Reading a nanobody interface through its mutations

The starting design is a nanobody modelled against 5-formyltetrahydrofolate cyclo-ligase from a Nitrospirota bacterium.

Target: MTGDIDIKERKKRLRKEIIDKRNNLSITERFDASKRIKDTLYSLPEFKDAKRVHFFVSFGSEVITSEMIKDAIKMGKSVVVPFVDREKKELRLSEIKDFFKELEAGYWGILEPKKEYRREASIDDVDLMVMPGVAFDEKGHRLGYGMAFYDKLLSSRKRNMPLIAIAFDMQVVDDVPCERHDILIDKVVTEKRVIDVKEGLKAKG

Starting design: DVQLQASGGGSVQAGGSLRLSCVASQNLLGLMSVGWYRQVPGSQRERVALIFGYVEEYAGSVEGRFTISRDNAKNSIYLQMNNLKPEDSAVYYCRAAFLGDYWGQGTQVTVSS

Predicted starting complex, target first:
């Protein structure tokens, strides 16, 4: 009981700290960093080999994914994006083929597939998950926005696929407060580096 | 809830310019995805411009001519429309989405040949 309250409070404080810092990036810094992250992500074998890629559609001050999504579609990749099933309180996935035409701001203000363009996809058909989050550490821990949507979605999968987070480098911290059920990230791509969690553990071990 | 008040429509000759405004009742626009839509009678409403986060997107038919902007200090969303064409004639609606879906009442734009 007391330990659960402590972890929740530490998560809350870390979310506020990182979001405040992320909000302070200038427009130029944000766009330049997002482009570097895109170029690095696109160079990875996990991206090159993937036929179906999940991208989150960025919200607020997140790493910008719109050009990543548009260019992946143009390359002929199958791009899936999430939408929220508000009744079941879970994420579902849909393929999109045209960013501007098929996405619309939903209840949360996040762009989601319009109902008439929904092509529902299973998590088990995704070759690469490009993951969002507030904070990450080099051990693969991820701090989300507090609704556990991705943790729930990923827990239902019947096979593993690479989980690659994209984040601004200032979102990488020493230790993310974590719980036993939290999903671990395989790599974190920032504008400054690629953190390979398995290689990082070996190097530090 | 957020209420949106649209204004700035009117009549203009082809090649002219208009600036639409949309004022929100609460200082929450910075948290919202916002856009401008238009509708010609008998047709479906179509989105012409969108801001989400720090990104602007435009319909192909207006790209390079229309500019969407947001001034959070004034709780306002704008659409600058340049080089207007008769096919731009429509009722224009602003929209904001965050914990709900909010629409302005519409403002008529009429572009004569």
């Amino acid at each position: 009981m007391t330990g659960d309250i402590d972890i929740k409070e530490r998560k809350k404080r870390l979310r506020k700290e990182i979001i405040d810092k992320r909000n302070n990036l200038s427009i130029t810094e944000r766009f330049d960093a997002s482009k570097r992250i895109k170029d690095t992500l696109y160079s990875l074998p996990e991206f090159k080999d993937a036929k179906r890629v999940h991208f989150f559609v960025s919200f607020g001050s997140e790493v910008i994914t719109s050009e990543m999504i548009k260019d992946a579609i143009k390359m002929g990749k199958s791009v899936v994006v999430p939408f929220v099933d508000r009744e079941k309180k879970e994420l579902r996935l849909s393929e999109i083929k045209d960013f501007f035409k098929e996405l619309e701001a939903g209840y949360w203000g996040i762009l989601e597939p319009k109902k008439e363009y929904r092509r529902e996809a299973s998590i088990d058909d995704v070759d690469l998950m490009v993951m969002p989050g507030v904070a990450f550490d080099e051990k693969g821990h991820r701090l989300g926005y507090g609704m556990a949507f991705y943790d729930k979605l990923l827990s239902s999968r019947k096979r593993n696929m690479p989980l690659i987070a994209i984040a601004f480098d200032m979102q990488v911290v020493d230790d993310v407060p974590c719980e036993r059920h939290d999903i671990l990230i395989d790599k974190v791509v920032t504008e400054k580096r690629v953190i390979d969690v398995k290689e990082g553990l070996k190097a530090k071990g | 809830d957020v209420q949106l008040q649209a204004s700035g429509g009117g009549s203009v000759q082809a090649g002219g310019s208009l600036r639409l405004s949309c004022v929100a009742s609460q200082n929450l626009l910075g948290l919202m995805s916002v856009g401008w839509y238009r509708q010609v009678p008998g047709s479906q409403r179509e989105r012409v411009a969108l801001i989400f986060g720090y990104v602007e997107e435009y319909a192909g038919s207006v790209e390079g001519r229309f500019t969407i902007s947001r001034d959070n200090a004034k709780n306002s969303i704008y659409l600058q429309m340049n080089n207007l064409k008769p096919e731009d004639s429509a009722v224009y609606y602003c929209r904001a989405a965050f914990l709900g879906d909010y629409w302005g009442q519409g403002t008529q734009v009429t572009v004569s040949s």

Numbering is sequential along each chain, not by antibody convention. The binder's CDR2 spans the target's surface from Arg30 to Phe100, its framework meets target Glu104, and CDR1 and CDR3 approach the stretch ending at target Gly109. Every structure and effect on binding here is computed, not measured. Each trial mutates the reference, the best design so far.

Problem. CDR2's Gly53 grazes target Gly60, Tyr54 rests on target Ile27, Arg30, Gly60 and Ser61, and Glu57 pairs with target Lys70. Are G53A, Y54G and E57Y predicted to give the target a stronger partner?

Solution. No, a weaker one. Ala53 gains contact with target Arg30 and Phe59, and Tyr57 hydrogen-bonds to target Ser66. Losing the ring at 54 and the salt bridge probably outweighs these gains.

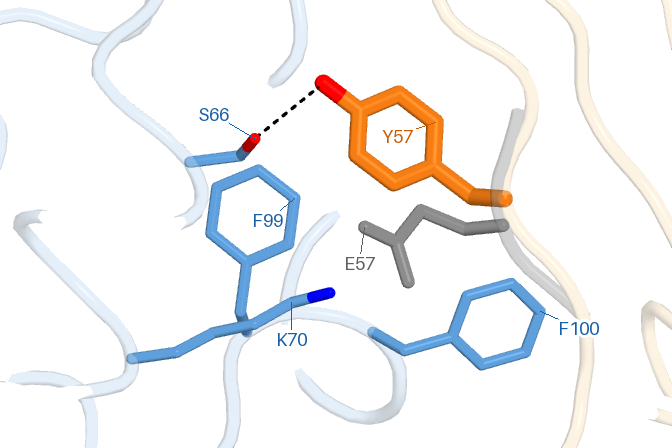
E57Y, old side chain gray and new orange, with target Ser66, Lys70, Phe99 and Phe100 in blue. Throughout, dashed lines are the polar contacts of just the one model drawn; the text goes by what most predictions agree on, which may be fewer bonds.

Problem. Tyr54 leans on the target's Arg30 helix, while CDR3's Arg95 forms a salt bridge with target Glu104. Is the Y54F, R95T variant predicted to bind better?

Solution. No, far worse, with no reliable pose. Phenylalanine lacks the hydroxyl and threonine the charge; either loss could matter.

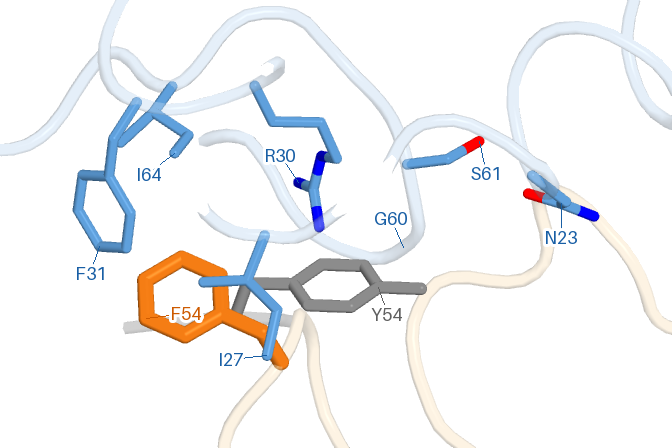
Y54F with target Ile27, Arg30 and Ser61.

Problem. Glu57 sits near target Lys70 and Glu67, and CDR3's Gly100 bonds backbone to backbone with target Tyr107. True or false: E57Q with G100S would outperform the reference.

Solution. False, it is predicted to underperform badly and cannot be placed confidently. Glutamine removes repulsion from Glu67 but also attraction to Lys70, and serine may restrict the loop.

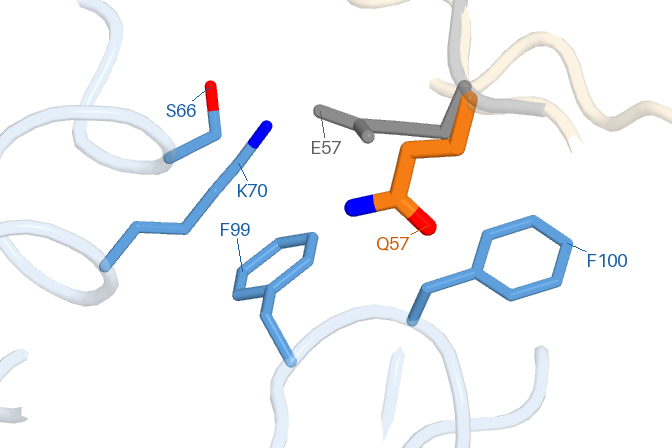
E57Q overlaid on the reference pose, with target Ser66 and Lys70.

Problem. Beside Tyr54, Val55 touches target Ile64, and Arg95 holds target Glu104. Would Y54E, V55I and R95N leave binding unaffected?

Solution. No, predicted binding drops steeply, and the placement is uncertain. Removing both a broad ring and a charge pair may strip away separate anchors.

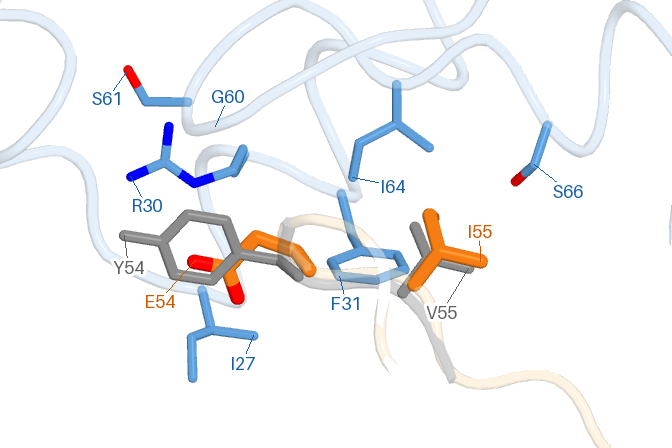
Y54E and V55I overlaid on the reference pose, with target Arg30 and Ile64.

Problem. Tyr54 lies against target Arg30, and CDR3's Phe98 against target Trp108. Do Y54K and F98P make a stronger partner?

Solution. No, a far weaker one is predicted, without a dependable pose. Lysine could repel Arg30, and proline could distort CDR3.

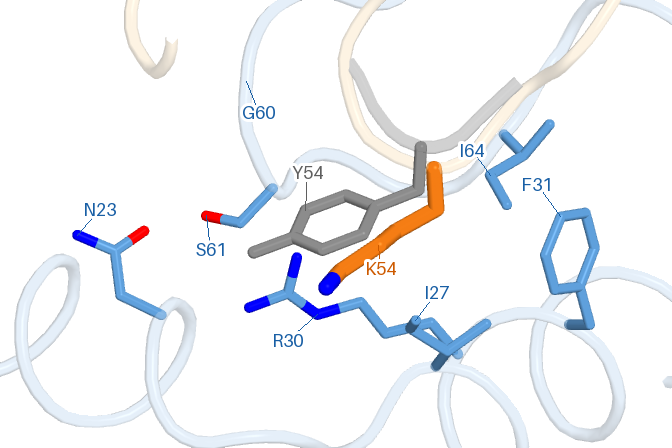
Y54K with target Ile27, Arg30 and Ser61.

Problem. CDR1's Leu31 brushes target Phe59, and Tyr54 covers target Gly60 and Ser61. Is the L31F, Y54H variant predicted to be the better binder?

Solution. No, much worse, and no convincing complex emerges. Histidine's smaller ring may fill the site poorly, though the bulkier Phe31 could also contribute.

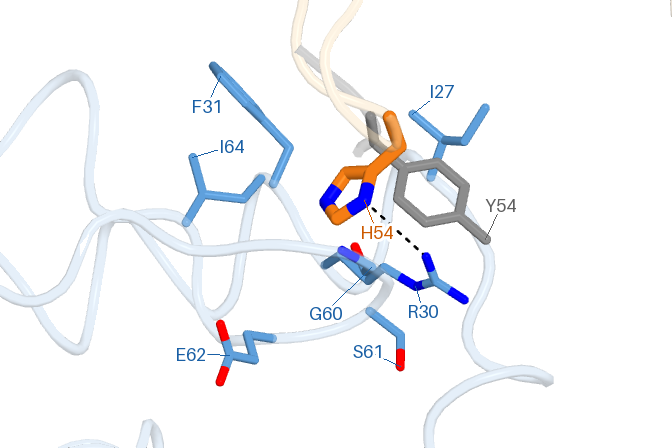
Y54H with target Arg30, Gly60 and Ser61.

Problem. In CDR1, Leu29 has no lasting target contact and Ser33 hydrogen-bonds to target Gly109's backbone; Gly53 skims target Gly60. True or false: L29A, S33T and G53A would beat the reference.

Solution. True, as predicted binding improves, and this becomes the reference. Thr33 keeps the hydrogen bond and reaches target Ala105, Ala53 settles against target Ser58 and Phe59, and Ala29 stays clear. The added methyl groups plausibly fill small gaps. G53A also appeared in the first trial, so it cannot guarantee a gain.

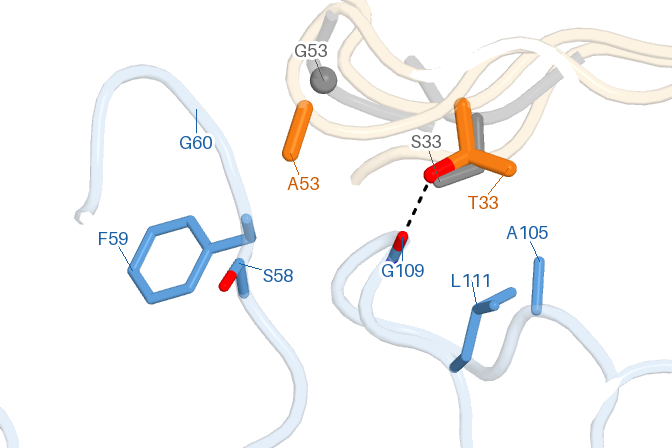
S33T and G53A with target Ser58, Phe59, Ala105 and Gly109.

Problem. Thr33 bonds to target Gly109, Phe98 now only grazes target Trp108, and Leu99 contacts target Tyr107 and Trp108. Would T33N, F98L and L99Q leave binding unchanged?

Solution. No, predicted binding falls sharply, with no trustworthy pose. Asparagine may fit less snugly than threonine, and glutamine is a more polar neighbour for tryptophan.

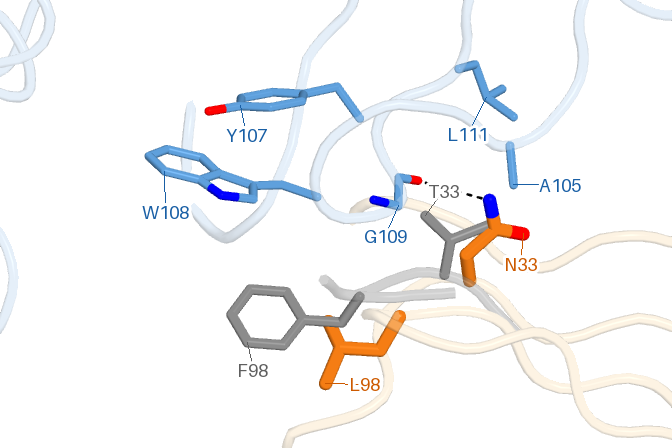
T33N and F98L with target Ala105, Trp108 and Gly109.

Problem. CDR1's Met32 lightly touches target Gly60, as Phe98 does target Tyr107, Trp108 and Gly109. Do M32N and F98G give the target a stronger partner?

Solution. Yes, a stronger one is predicted, and both carry forward. The new residues make only glancing contact, while Thr33 loses target Ala105 and Leu99 loses its hold on target Tyr107 and Trp108. The contacts do not explain this gain.

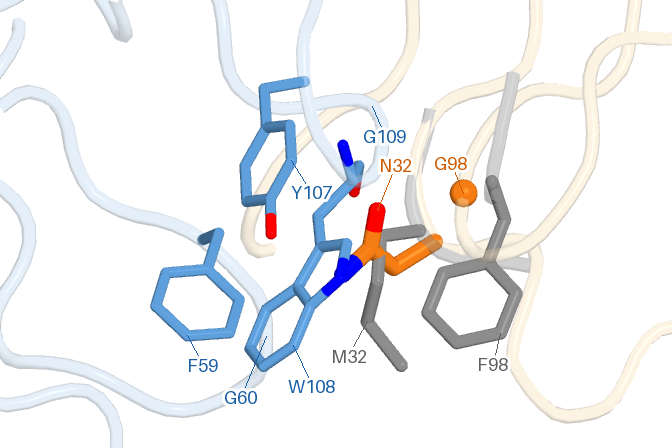
M32N and F98G with target Phe59, Gly60, Trp108 and Gly109.

Problem. Leu31 now makes no steady contact, and Leu99 scarcely reaches target Trp108. Is the L31M, L99P variant predicted to bind better?

Solution. Yes, better, making it the reference. Met31 stays off the target, but Pro99 packs against Trp108. Asn32 now meets target Phe59 and hydrogen-bonds to Trp108's backbone, and Thr33 regains target Ala105. Proline suits aromatic faces and may steady the loop, although its effect is not isolated.

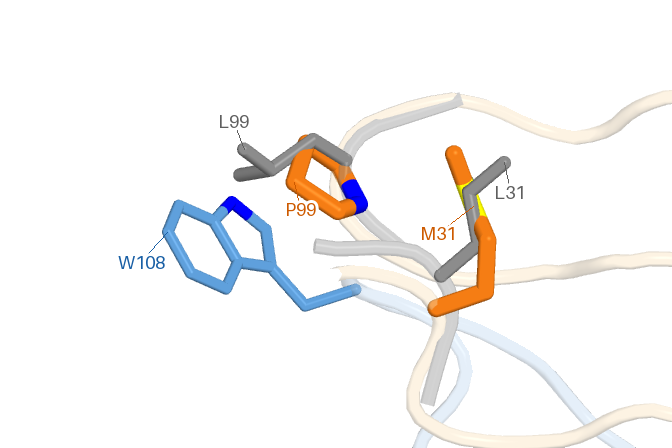
L99P and L31M with target Trp108.

Problem. In CDR2, Phe52 nestles among target Ser66, Phe99 and Leu111, and Ala59 touches target Phe100; Gly98 now bonds to target Gly109's backbone. True or false: F52L, A59F and G98A would outperform the reference.

Solution. False, the prediction is far poorer and the pose unresolved. Leucine may underfill its site, while the larger residues may crowd theirs.

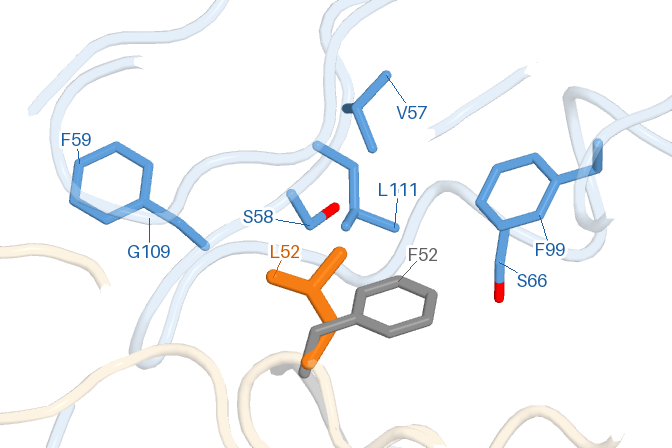
F52L overlaid on the reference pose, with target Ser66, Phe99 and Leu111.

Problem. Val55 contacts target Phe31 and Ile64, Gly98 bonds to target Gly109, and Pro99 rests on target Trp108. Would V55I, G98A and P99S leave binding unaffected?

Solution. No, predicted binding drops greatly. Yet all keep their partners, and Ala98 adds a backbone bond to Trp108. The contacts leave this unexplained; altered loop shape is one possibility.

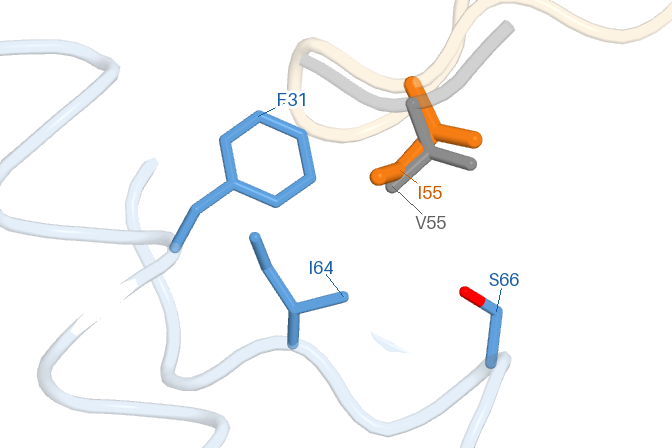
V55I with target Phe31 and Ile64.

Problem. CDR2's Glu56 has no steady partner, whereas Glu57 pairs with target Lys70 and touches target Phe100. Do E56A and E57Y make a stronger partner?

Solution. No, a much weaker one is predicted. Ala56 stays clear, and Tyr57 meets target Ser66, Phe99 and Phe100, while Phe52 shifts off Ser66 and Phe99. The lost salt bridge and disturbed packing are likely costs.

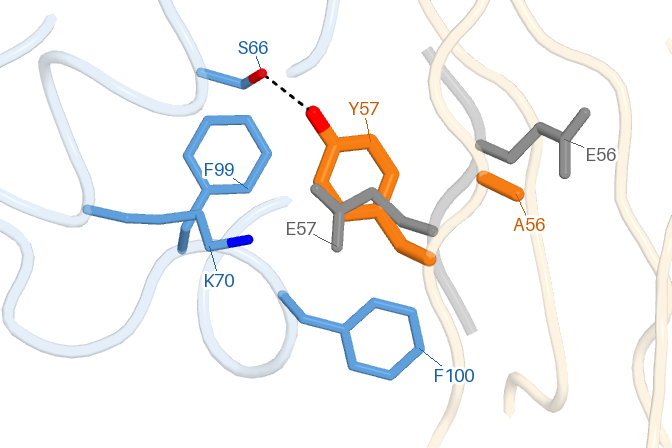
E57Y and E56A with target Ser66, Lys70, Phe99 and Phe100.

Problem. Asn32 contacts target Phe59 and Trp108, and CDR2's Leu50 grazes target Leu111. Is the N32A, L50P variant predicted to be the better binder?

Solution. No, far worse, with no credible placement. Alanine cannot make asparagine's side-chain hydrogen bonds, and proline may disrupt the strand leading into CDR2.

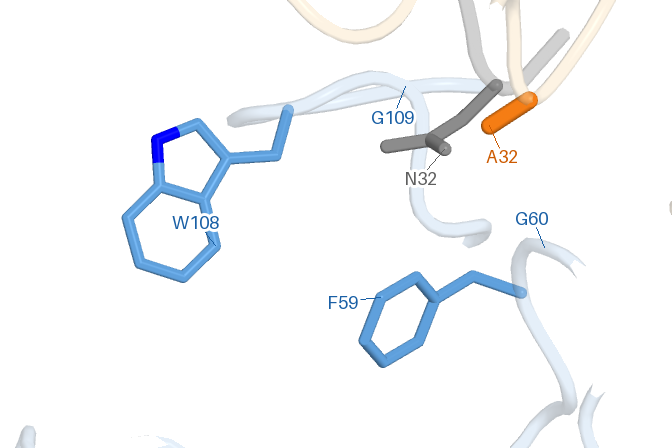
N32A with target Phe59 and Trp108.

Problem. Phe52 lies against target Ser66, Phe99 and Leu111, CDR2's Tyr58 brushes target Phe100, and Gly98 bonds to target Gly109. True or false: F52N, Y58H and G98A would beat the reference.

Solution. False, the variant is predicted to fall far short. Asn52 bonds to target Ser58's backbone but keeps only Leu111 of its old partners, and His58 remains peripheral. Ala98 touches target Phe59 and Gly109 without the backbone bond. A small polar residue probably replaces the ring at 52 poorly.

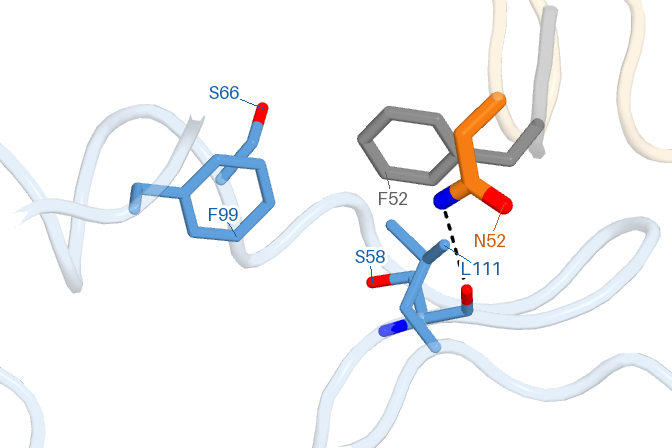
F52N with target Ser58, Ser66, Phe99 and Leu111.

Problem. Tyr54 now hydrogen-bonds to target Arg30, Tyr58 skims target Phe100, and Gly98 adjoins target Gly109. Would Y54Q, Y58F and G98F leave binding unchanged?

Solution. No, predicted binding falls a long way, and the pose is uncertain. Glutamine lacks tyrosine's flat face, and phenylalanine may no longer fit beside Pro99.

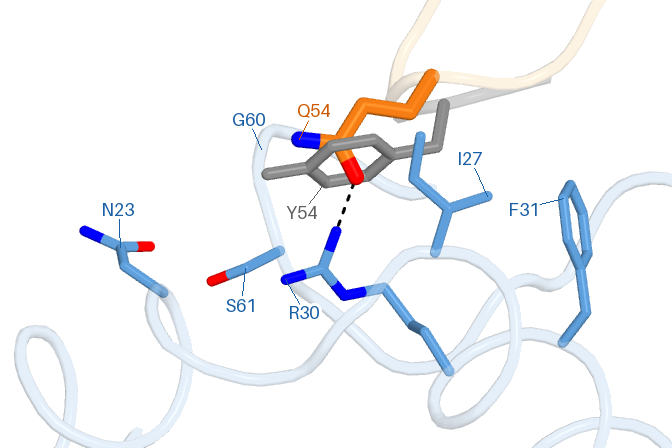
Y54Q with target Arg30 and Ser61.

Problem. Tyr54 contacts target Arg30 and Ser61, and Glu57 pairs with target Lys70. Do Y54G and E57Y give this reference's target a stronger partner?

Solution. No, a far weaker one is predicted. Gly54 merely brushes target Ile27. Tyr57 packs against target Phe99 and Phe100, but Phe52 again leaves that phenylalanine at 99, suggesting the rings compete for space.

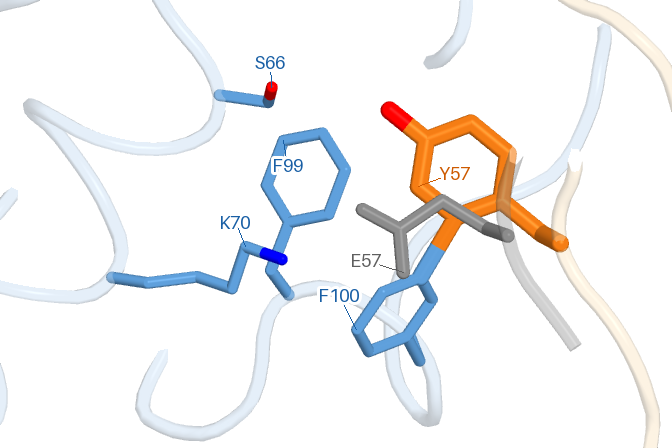
E57Y with target Lys70, Phe99 and Phe100.

The best design carries L29A, L31M, M32N, S33T, G53A, F98G and L99P. It is predicted to bind far better than the start, with a confidently modelled interface.

Final design: DVQLQASGGGSVQAGGSLRLSCVASQNLAGMNTVGWYRQVPGSQRERVALIFAYVEEYAGSVEGRFTISRDNAKNSIYLQMNNLKPEDSAVYYCRAAGPGDYWGQGTQVTVSS

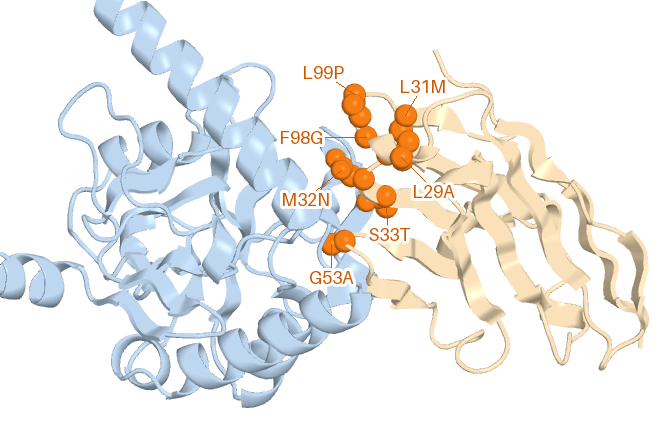
The final complex, target pale blue and binder pale orange, with changed side chains as orange spheres.

What does this target want? The predictions favor aromatic anchors in CDR2: Phe52 against target Phe99 and Leu111, and Tyr54 against target Arg30. They favor complementary charges, with Glu57 facing target Lys70, and Arg47 and Arg95 joining Tyr37 around target Glu104, although positions 37 and 47 are never varied. Close to the target's loops they favor compact residues: Asn32 and Thr33 for hydrogen bonds to its backbone, Ala53 against its Phe59, Gly98 beside its Gly109, and Pro99 on its Trp108.

They disfavor replacing the rings at 52 and 54, removing the charges at 57 and 95, or enlarging Gly98. Because mutations always come in groups, these are recurring patterns rather than proven single-residue effects.